Student: The target is the recombinase zinc beta ribbon domain-containing protein from Prevotella, possibly a single domain of it.

Target sequence: MELIEETNPIARKDYICDLCGRIISKGQRYRRQFIRDDSSEVWSFKGHEECCELTSIIDFSDYYEGVDCDAFEESIINYVQEYHQGAEDIIKVALQNRNYYGLVKMILAELKEKGIKHIKLIG

Starting minibinder: NNNNKVDAASEKNKKPFSPAAKPHLDELARLIDASKAAIKNGDKARLRELLAQLQALYETVDKLSKKSDNPDYYEALDIIQKSINRVEAALAQ

Computed backbone of the complex, before any changes:
């Protein structure tokens, strides 16, 4: 996988974030990456800026084949379980609603408050 | 910043560009590769040729975007403009 170019446009339509699987709303600024795969085919990545920011903080070095929605969701669940043991209202509300984008924003706010710029999860 | 990290992208989520847009995105990738090589070599004559080709591609895709609500054209225009800016900056040095 090779990054050819990156842009941060304003969404002209609703898109699906390639990390959290939730909507990037029309009018929202988001990250787009123009990518070449190992077979030289080109395609694009689209993600919420917040989801992309979280991937820069969480250590994904063990995911040498790439991070998909399942891996990204697993990392969010692992973070909650590791750092919020016994936080049943967080698990009940966020997991019941499958609000992974909301969880990303809450986790980022917490990490920024604590000054954490890199985290390795044990999963 | 993880500009060189594309690990967030997976083949499971890969969606091809529309058939109408694909030839233009393929050409764009080739022009970006050639531009980066010409910048590395300091080849200003080649950069002027590539700038003309990028501008022609922009005009072609811009016309298509006005006749079709295809989001792949909007993506191409953004990338072409960024590529033009990079080549122009290199020519100004």
């Amino acid at each position: 996988m090779e990054l050819i170019e990156e842009t941060n446009p304003i969404a002209r339509k609703d898109y699906i974030c390639d990390l959290c699987g939730r909507i990037i709303s029309k009018g929202q600024r988001y990250r787009r990456q123009f990518i070449r795969d190992d077979s030289s085919e080109v395609w694009s990545f689209k993600g919420h800026e917040e989801c992309c920011e979280l991937t820069s903080i969480i250590d994904f070095s063990d995911y040498y084949e790439g991070v998909d929605c399942d891996a990204f969701e697993e990392s969010i669940i692992n973070y909650v379980q590791e750092y919020h043991q016994g936080a049943e209202d967080i698990i009940k509300v966020a997991l019941q609603n499958r609000n992974y984008y909301g969880l990303v924003k809450m986790i980022l706010a917490e990490l920024k408050e604590k000054g954490i710029k890199h985290i390795k999860l044990i999963g | 910043n993880n500009n060189n990290k594309v690990d967030a992208a997976s083949e499971k989520n890969k969606k091809p560009f529309s058939p109408a847009a694909k030839p233009h995105l393929d050409e764009l990738a080739r022009l970006i590769d050639a531009s980066k090589a010409a910048i590395k070599n300091g080849d200003k004559a080649r950069l002027r040729e590539l700038l003309a080709q990028l501008q022609a591609l922009y005009e072609t895709v811009d016309k298509l975007s006005k006749k079709s609500d295809n989001p792949d054209y909007y993506e191409a225009l953004d990338i072409i403009q960024k590529s033009i800016n990079r080549v122009e900056a290199a020519l100004a040095q």

All structures and binding effects here are inferred by computation, not observed.

Is it correct that editing the binder from N to T at position 4 and P to A at 71 outperforms the start?

Tutor: Yes, binding is predicted to improve, making this the baseline. Position 4 grazes target L3 either way, while A71 keeps target Y15 but loses K13. Binder S10 gains a hydrogen bond to target Q33, so the loop may settle better, though neither edit is isolated.

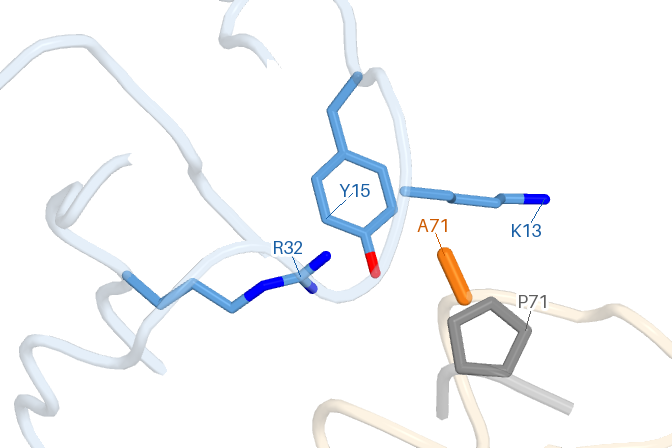
P to A at position 71 beside target K13, Y15 and R32, with the old side chain gray, the new orange and the target blue. These views use one predicted model apiece and draw its polar contacts as dashes; only those that persist from model to model count as bonds in the text.

Student: Gain, loss or neutral: S to A at position 10, N to K at 13 and R to Y at 86?

Tutor: A large predicted loss. A10 cannot hydrogen-bond to target Q33, binder K13 loses the asparagine's bonds to the backbone of target V67 and C69, and Y86 gives up a salt bridge to target E5. Any of these could matter.

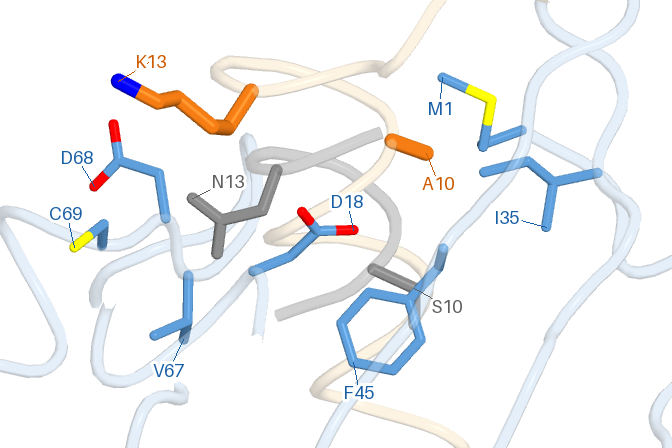
N to K at position 13 and S to A at 10, with target Q33's neighbor I35, F45, V67 and C69.

Student: True or false: K to I at position 14, F to S at 17 and E to Y at 75 change binding very little.

Tutor: False; modelled binding deteriorates sharply. F17 lies against target F34, V42, W43 and S44, whereas the small serine only brushes V42, a plausible cause. I14 retains its target neighbors, and Y75 trades a salt bridge with target R32 for packing and a hydrogen bond to the target's W43 backbone.

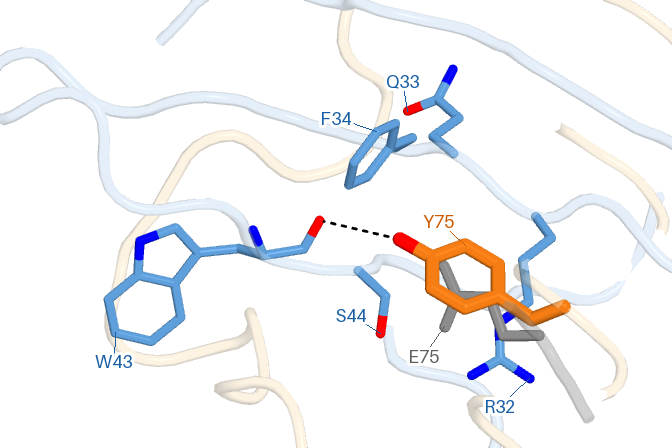
E to Y at position 75 among target R32, F34, W43 and S44.

Student: Would K to M at position 14 with E to H at 75 keep, gain or lose binding?

Tutor: It is expected to keep it, so the baseline stands. M14 still touches target M1 and W43, adding I35. H75 stays against target R32 without the salt bridge, suggesting that this bridge is dispensable.

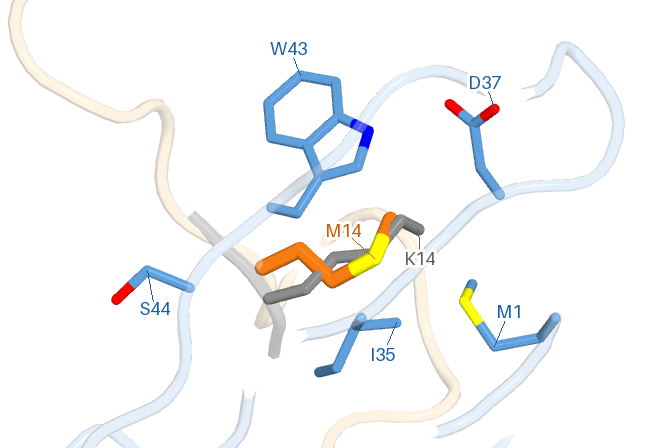
K to M at position 14 near target M1, I35 and W43.

Student: Does K to E at position 12 with K to D at 15 beat the baseline?

Tutor: No, predicted binding is on par. E12 approaches target D68 and D70, and D15 sits near target D18, all like charges. D15 also forms a salt bridge with target K46, which may compensate.

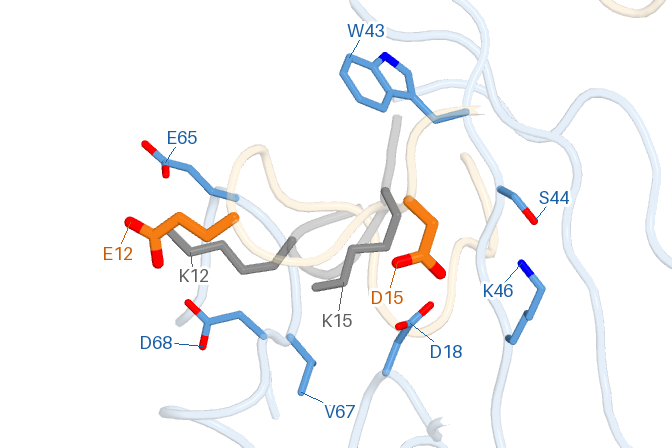
K to D at position 15 and K to E at 12, with target D18, K46 and D68.

Student: How would you label K to R at position 5 with E to V at 11?

Tutor: Neutral, by prediction. Lysine and arginine both merely skim target L3, and V11 loosens the glutamate's contact with target M1. Neither position seems to contribute much.

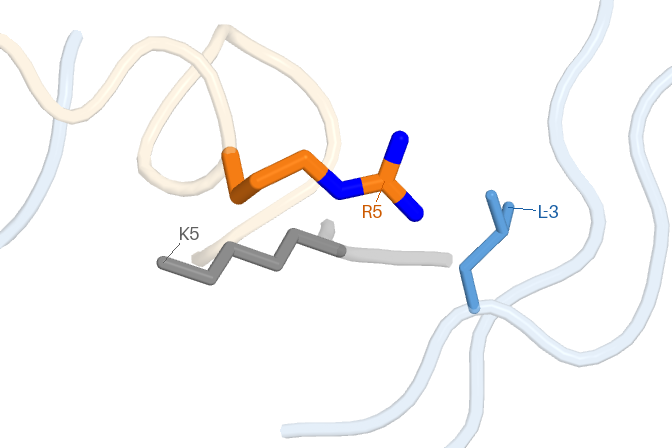
K to R at position 5 near target L3, with the old binder laid onto the new pose.

Student: True or false: N to S at position 3 with K to E at 12 makes little difference.

Tutor: False; computed binding weakens. S3 loses the hydrogen bond to target E6, and E12 swaps contact with target G66 through D68 for likely repulsion from D68. The earlier design tolerated E12, so either the lost bond matters or D15 was compensating.

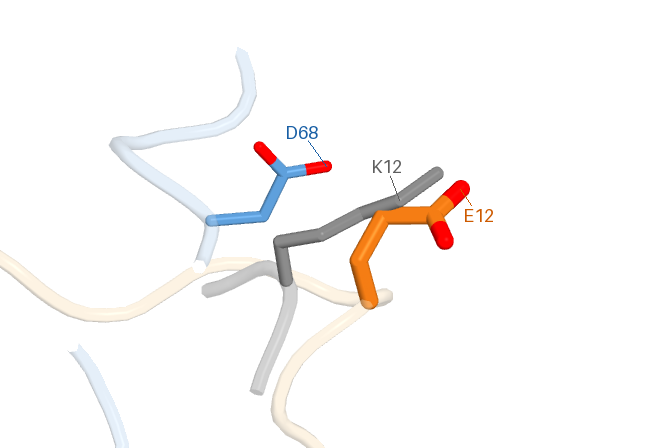
K to E at position 12 near target D68, with the old binder laid onto the new pose.

Student: What should I expect from K to R at position 14, L to I at 25 and I to R at 32?

Tutor: A steep fall in predicted binding, despite new salt bridges from binder R14 to target D37 and binder R32 to target E5. I25 keeps target F34, but position 32 and binder A29 lose it, and binder K36 loses its bond to the target's I4 backbone. Arginine at 32 may disrupt this hydrophobic patch.

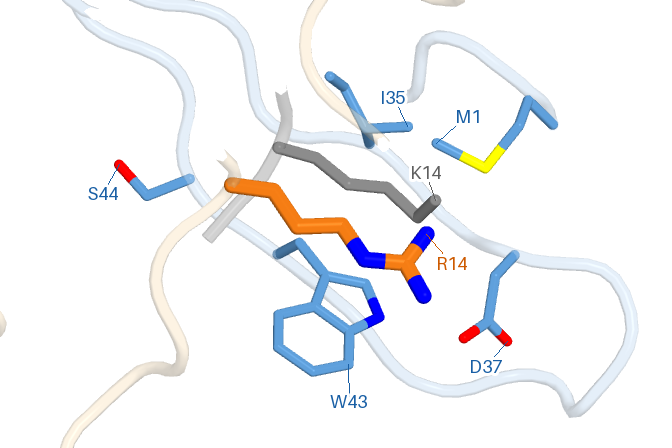
K to R at position 14 beside target D37 and W43.

Student: Is it correct that K to P at position 5 with E to G at 11 outperforms the baseline?

Tutor: No, they are modelled as about equal. P5 meets target S56 instead of grazing L3 and Q33, and G11 keeps only a faint touch on target M1, E65 and G66. Again both positions look tolerant.

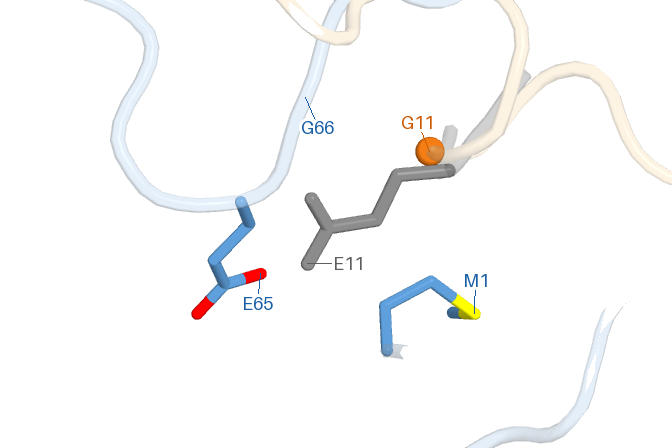
E to G at position 11 near target M1, E65 and G66.

Student: Gain, loss or neutral: F to Y at position 17 and Q to E at 81?

Tutor: A predicted gain, and both edits carry forward. Y17 keeps an aromatic ring against target F34, V42 and W43. Q81 has no steady partner, but E81 forms a salt bridge with target R12. The pose also shifts, so the credit is uncertain.

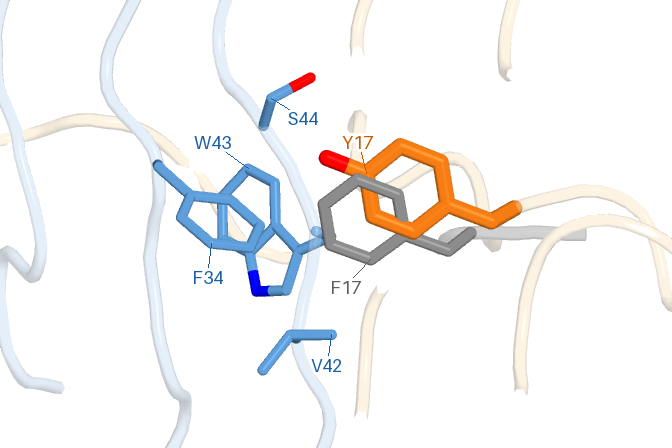
F to Y at position 17 against target F34, V42, W43 and S44.

Student: True or false: K to T at position 15 with A to D at 29 leaves binding much the same.

Tutor: False; predicted binding drops heavily and the pose moves. Position 15 goes from brushing target W43 to a backbone bond with target S44. D29 gains a salt bridge to target R36, but puts a charge where alanine meets target F34. Burying that charge may cost more than the bridge returns.

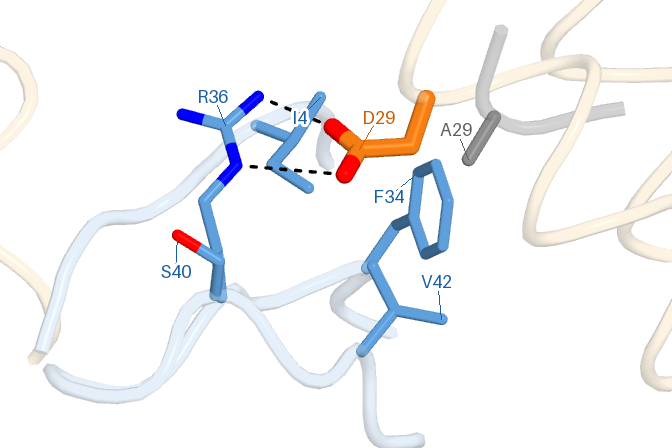
A to D at position 29 among target F34, R36 and V42.

Student: Is S to G at position 10 with A to G at 45 likely to keep, gain or lose binding?

Tutor: Keep it, the predictions say. G10 loosens the contact with target G66, while binder E11 gains a backbone bond to target E65. Position 45 has no lasting target contact either way.

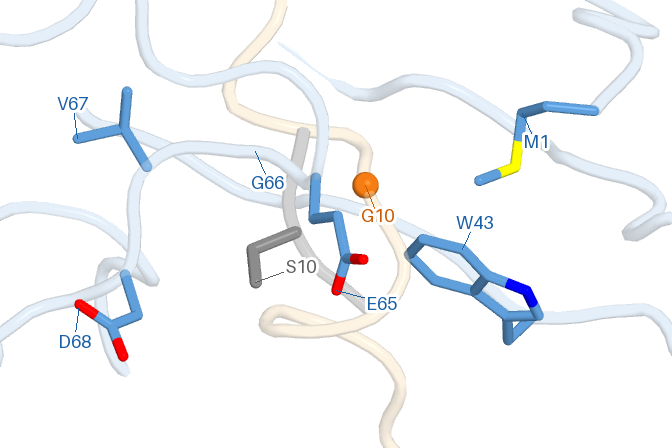
S to G at position 10 near target E65 and G66.

Student: Does T to N at position 4 with L to R at 77 improve on the baseline?

Tutor: No, it is predicted to underperform. N4 loses threonine's light contacts with target L3, E6 and Q33. L77 just reaches target R12, so arginine there brings positive charges together, probably unfavorably.

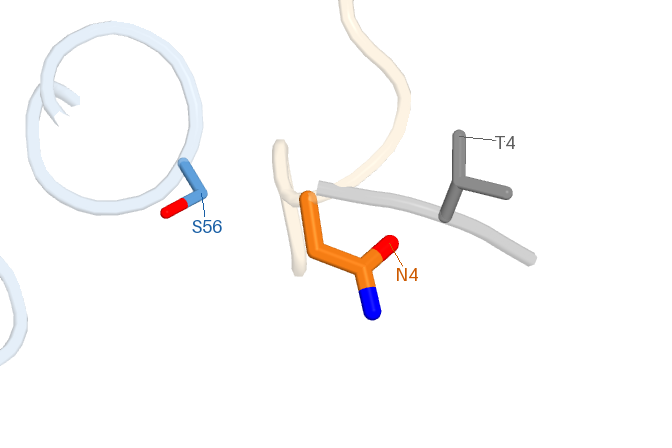
T to N at position 4 with target S56, the old binder laid onto the new pose.

Student: Which label fits K to L at position 5 with E to D at 81?

Tutor: A computed loss. Position 5 gains contact with target F45, but D81 no longer bridges to target R12. Since position 5 tolerates other edits, I suspect aspartate is too short.

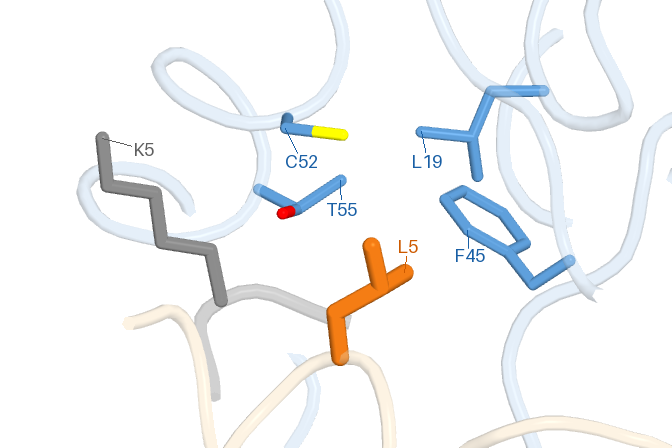
K to L at position 5 near target F45, with the old binder laid onto the new pose.

Student: True or false: Y to S at position 74 with E to I at 81 hardly alters binding.

Tutor: False; modelled binding declines. S74 keeps target R12 but loses K13, and binder D69 loses its salt bridge to that lysine. I81 cannot pair with target R12. Both replacements of E81 accompany losses, which supports its role without isolating it.

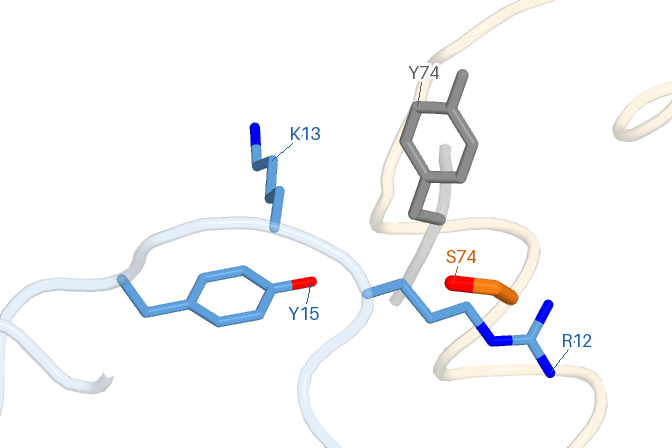
Y to S at position 74 beside target R12, K13 and Y15.

Student: What is expected of A to R at position 8, S to G at 10 and N to D at 70?

Tutor: A predicted gain, making this the baseline. A8 only grazes target V67, whereas R8 pairs with its backbone and hydrogen-bonds to target T55. G10 sits lightly by target G66 as binder E11 and K12 bond to the target's E65 backbone. Position 70 still lacks a steady partner and G10 appears in a neutral design, so R8 is the likeliest contributor.

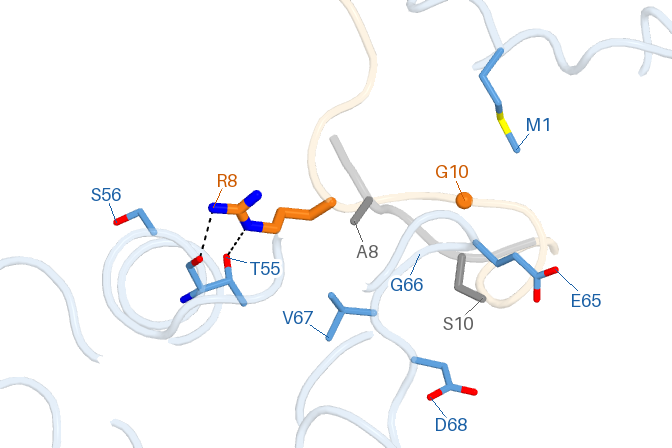
A to R at position 8 and S to G at 10, with target T55, E65, G66 and V67.

Student: Is it correct that K to Y at position 22 with K to V at 36 outperforms the baseline?

Tutor: No, predicted binding is weaker. Position 22 moves from skimming target E41 to resting against V42, but V36 cannot make the lysine's hydrogen bond to the target's I4 backbone. The pose shifts and binder R8 loses target T55, which may add to the cost.

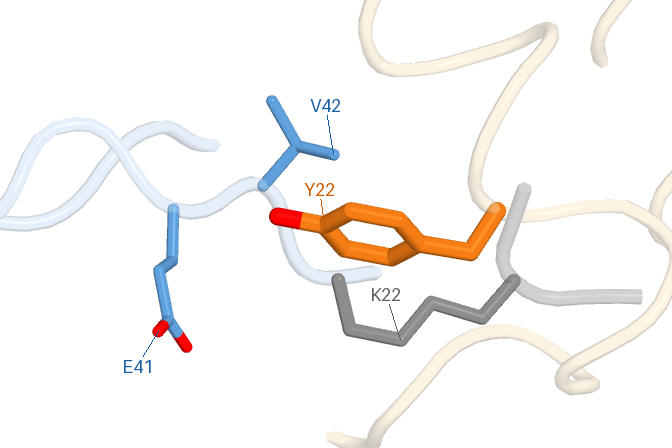
K to Y at position 22 near target E41 and V42.

Student: Which design is best overall?

Tutor: The one carrying T4, R8, G10, Y17, D70, A71 and E81. It is predicted to bind far better than the start, with a confidently modelled interface.

Its sequence is: NNNTKVDRAGEKNKKPYSPAAKPHLDELARLIDASKAAIKNGDKARLRELLAQLQALYETVDKLSKKSDDADYYEALDIIEKSINRVEAALAQ

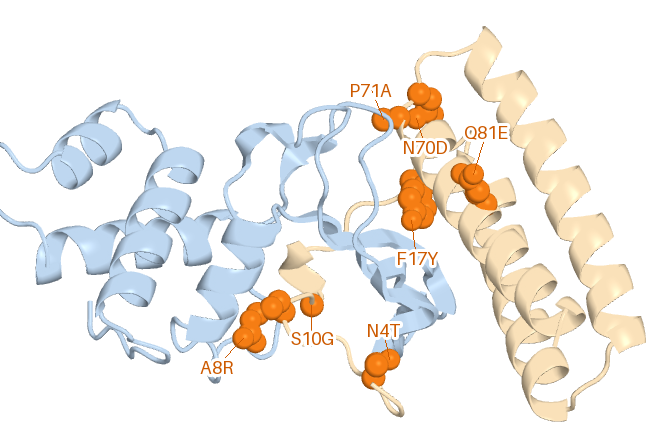
The final complex, target pale blue and binder pale orange, with side chains that differ from the start as orange spheres.

Student: What does this target want from a binder?

Tutor: Most edits come in groups, so these are inferences. The predictions favor covering the target's hydrophobic patch around F34 with an aromatic ring at binder position 17 and nonpolar side chains at 25, 29, 32 and 79. Beside it, they favor tyrosine at 74 against target R12 and K13, and glutamate at 81, long enough to reach R12. Binder R8, N13 and K36 supply hydrogen bonds to the target backbone, and R86 pairs with target E5. Positions 5 and 11 look more permissive.

They disfavor shrinking position 17, placing charges at 29 or 32 even when salt bridges form, and putting a positive side chain at 77, next to target R12.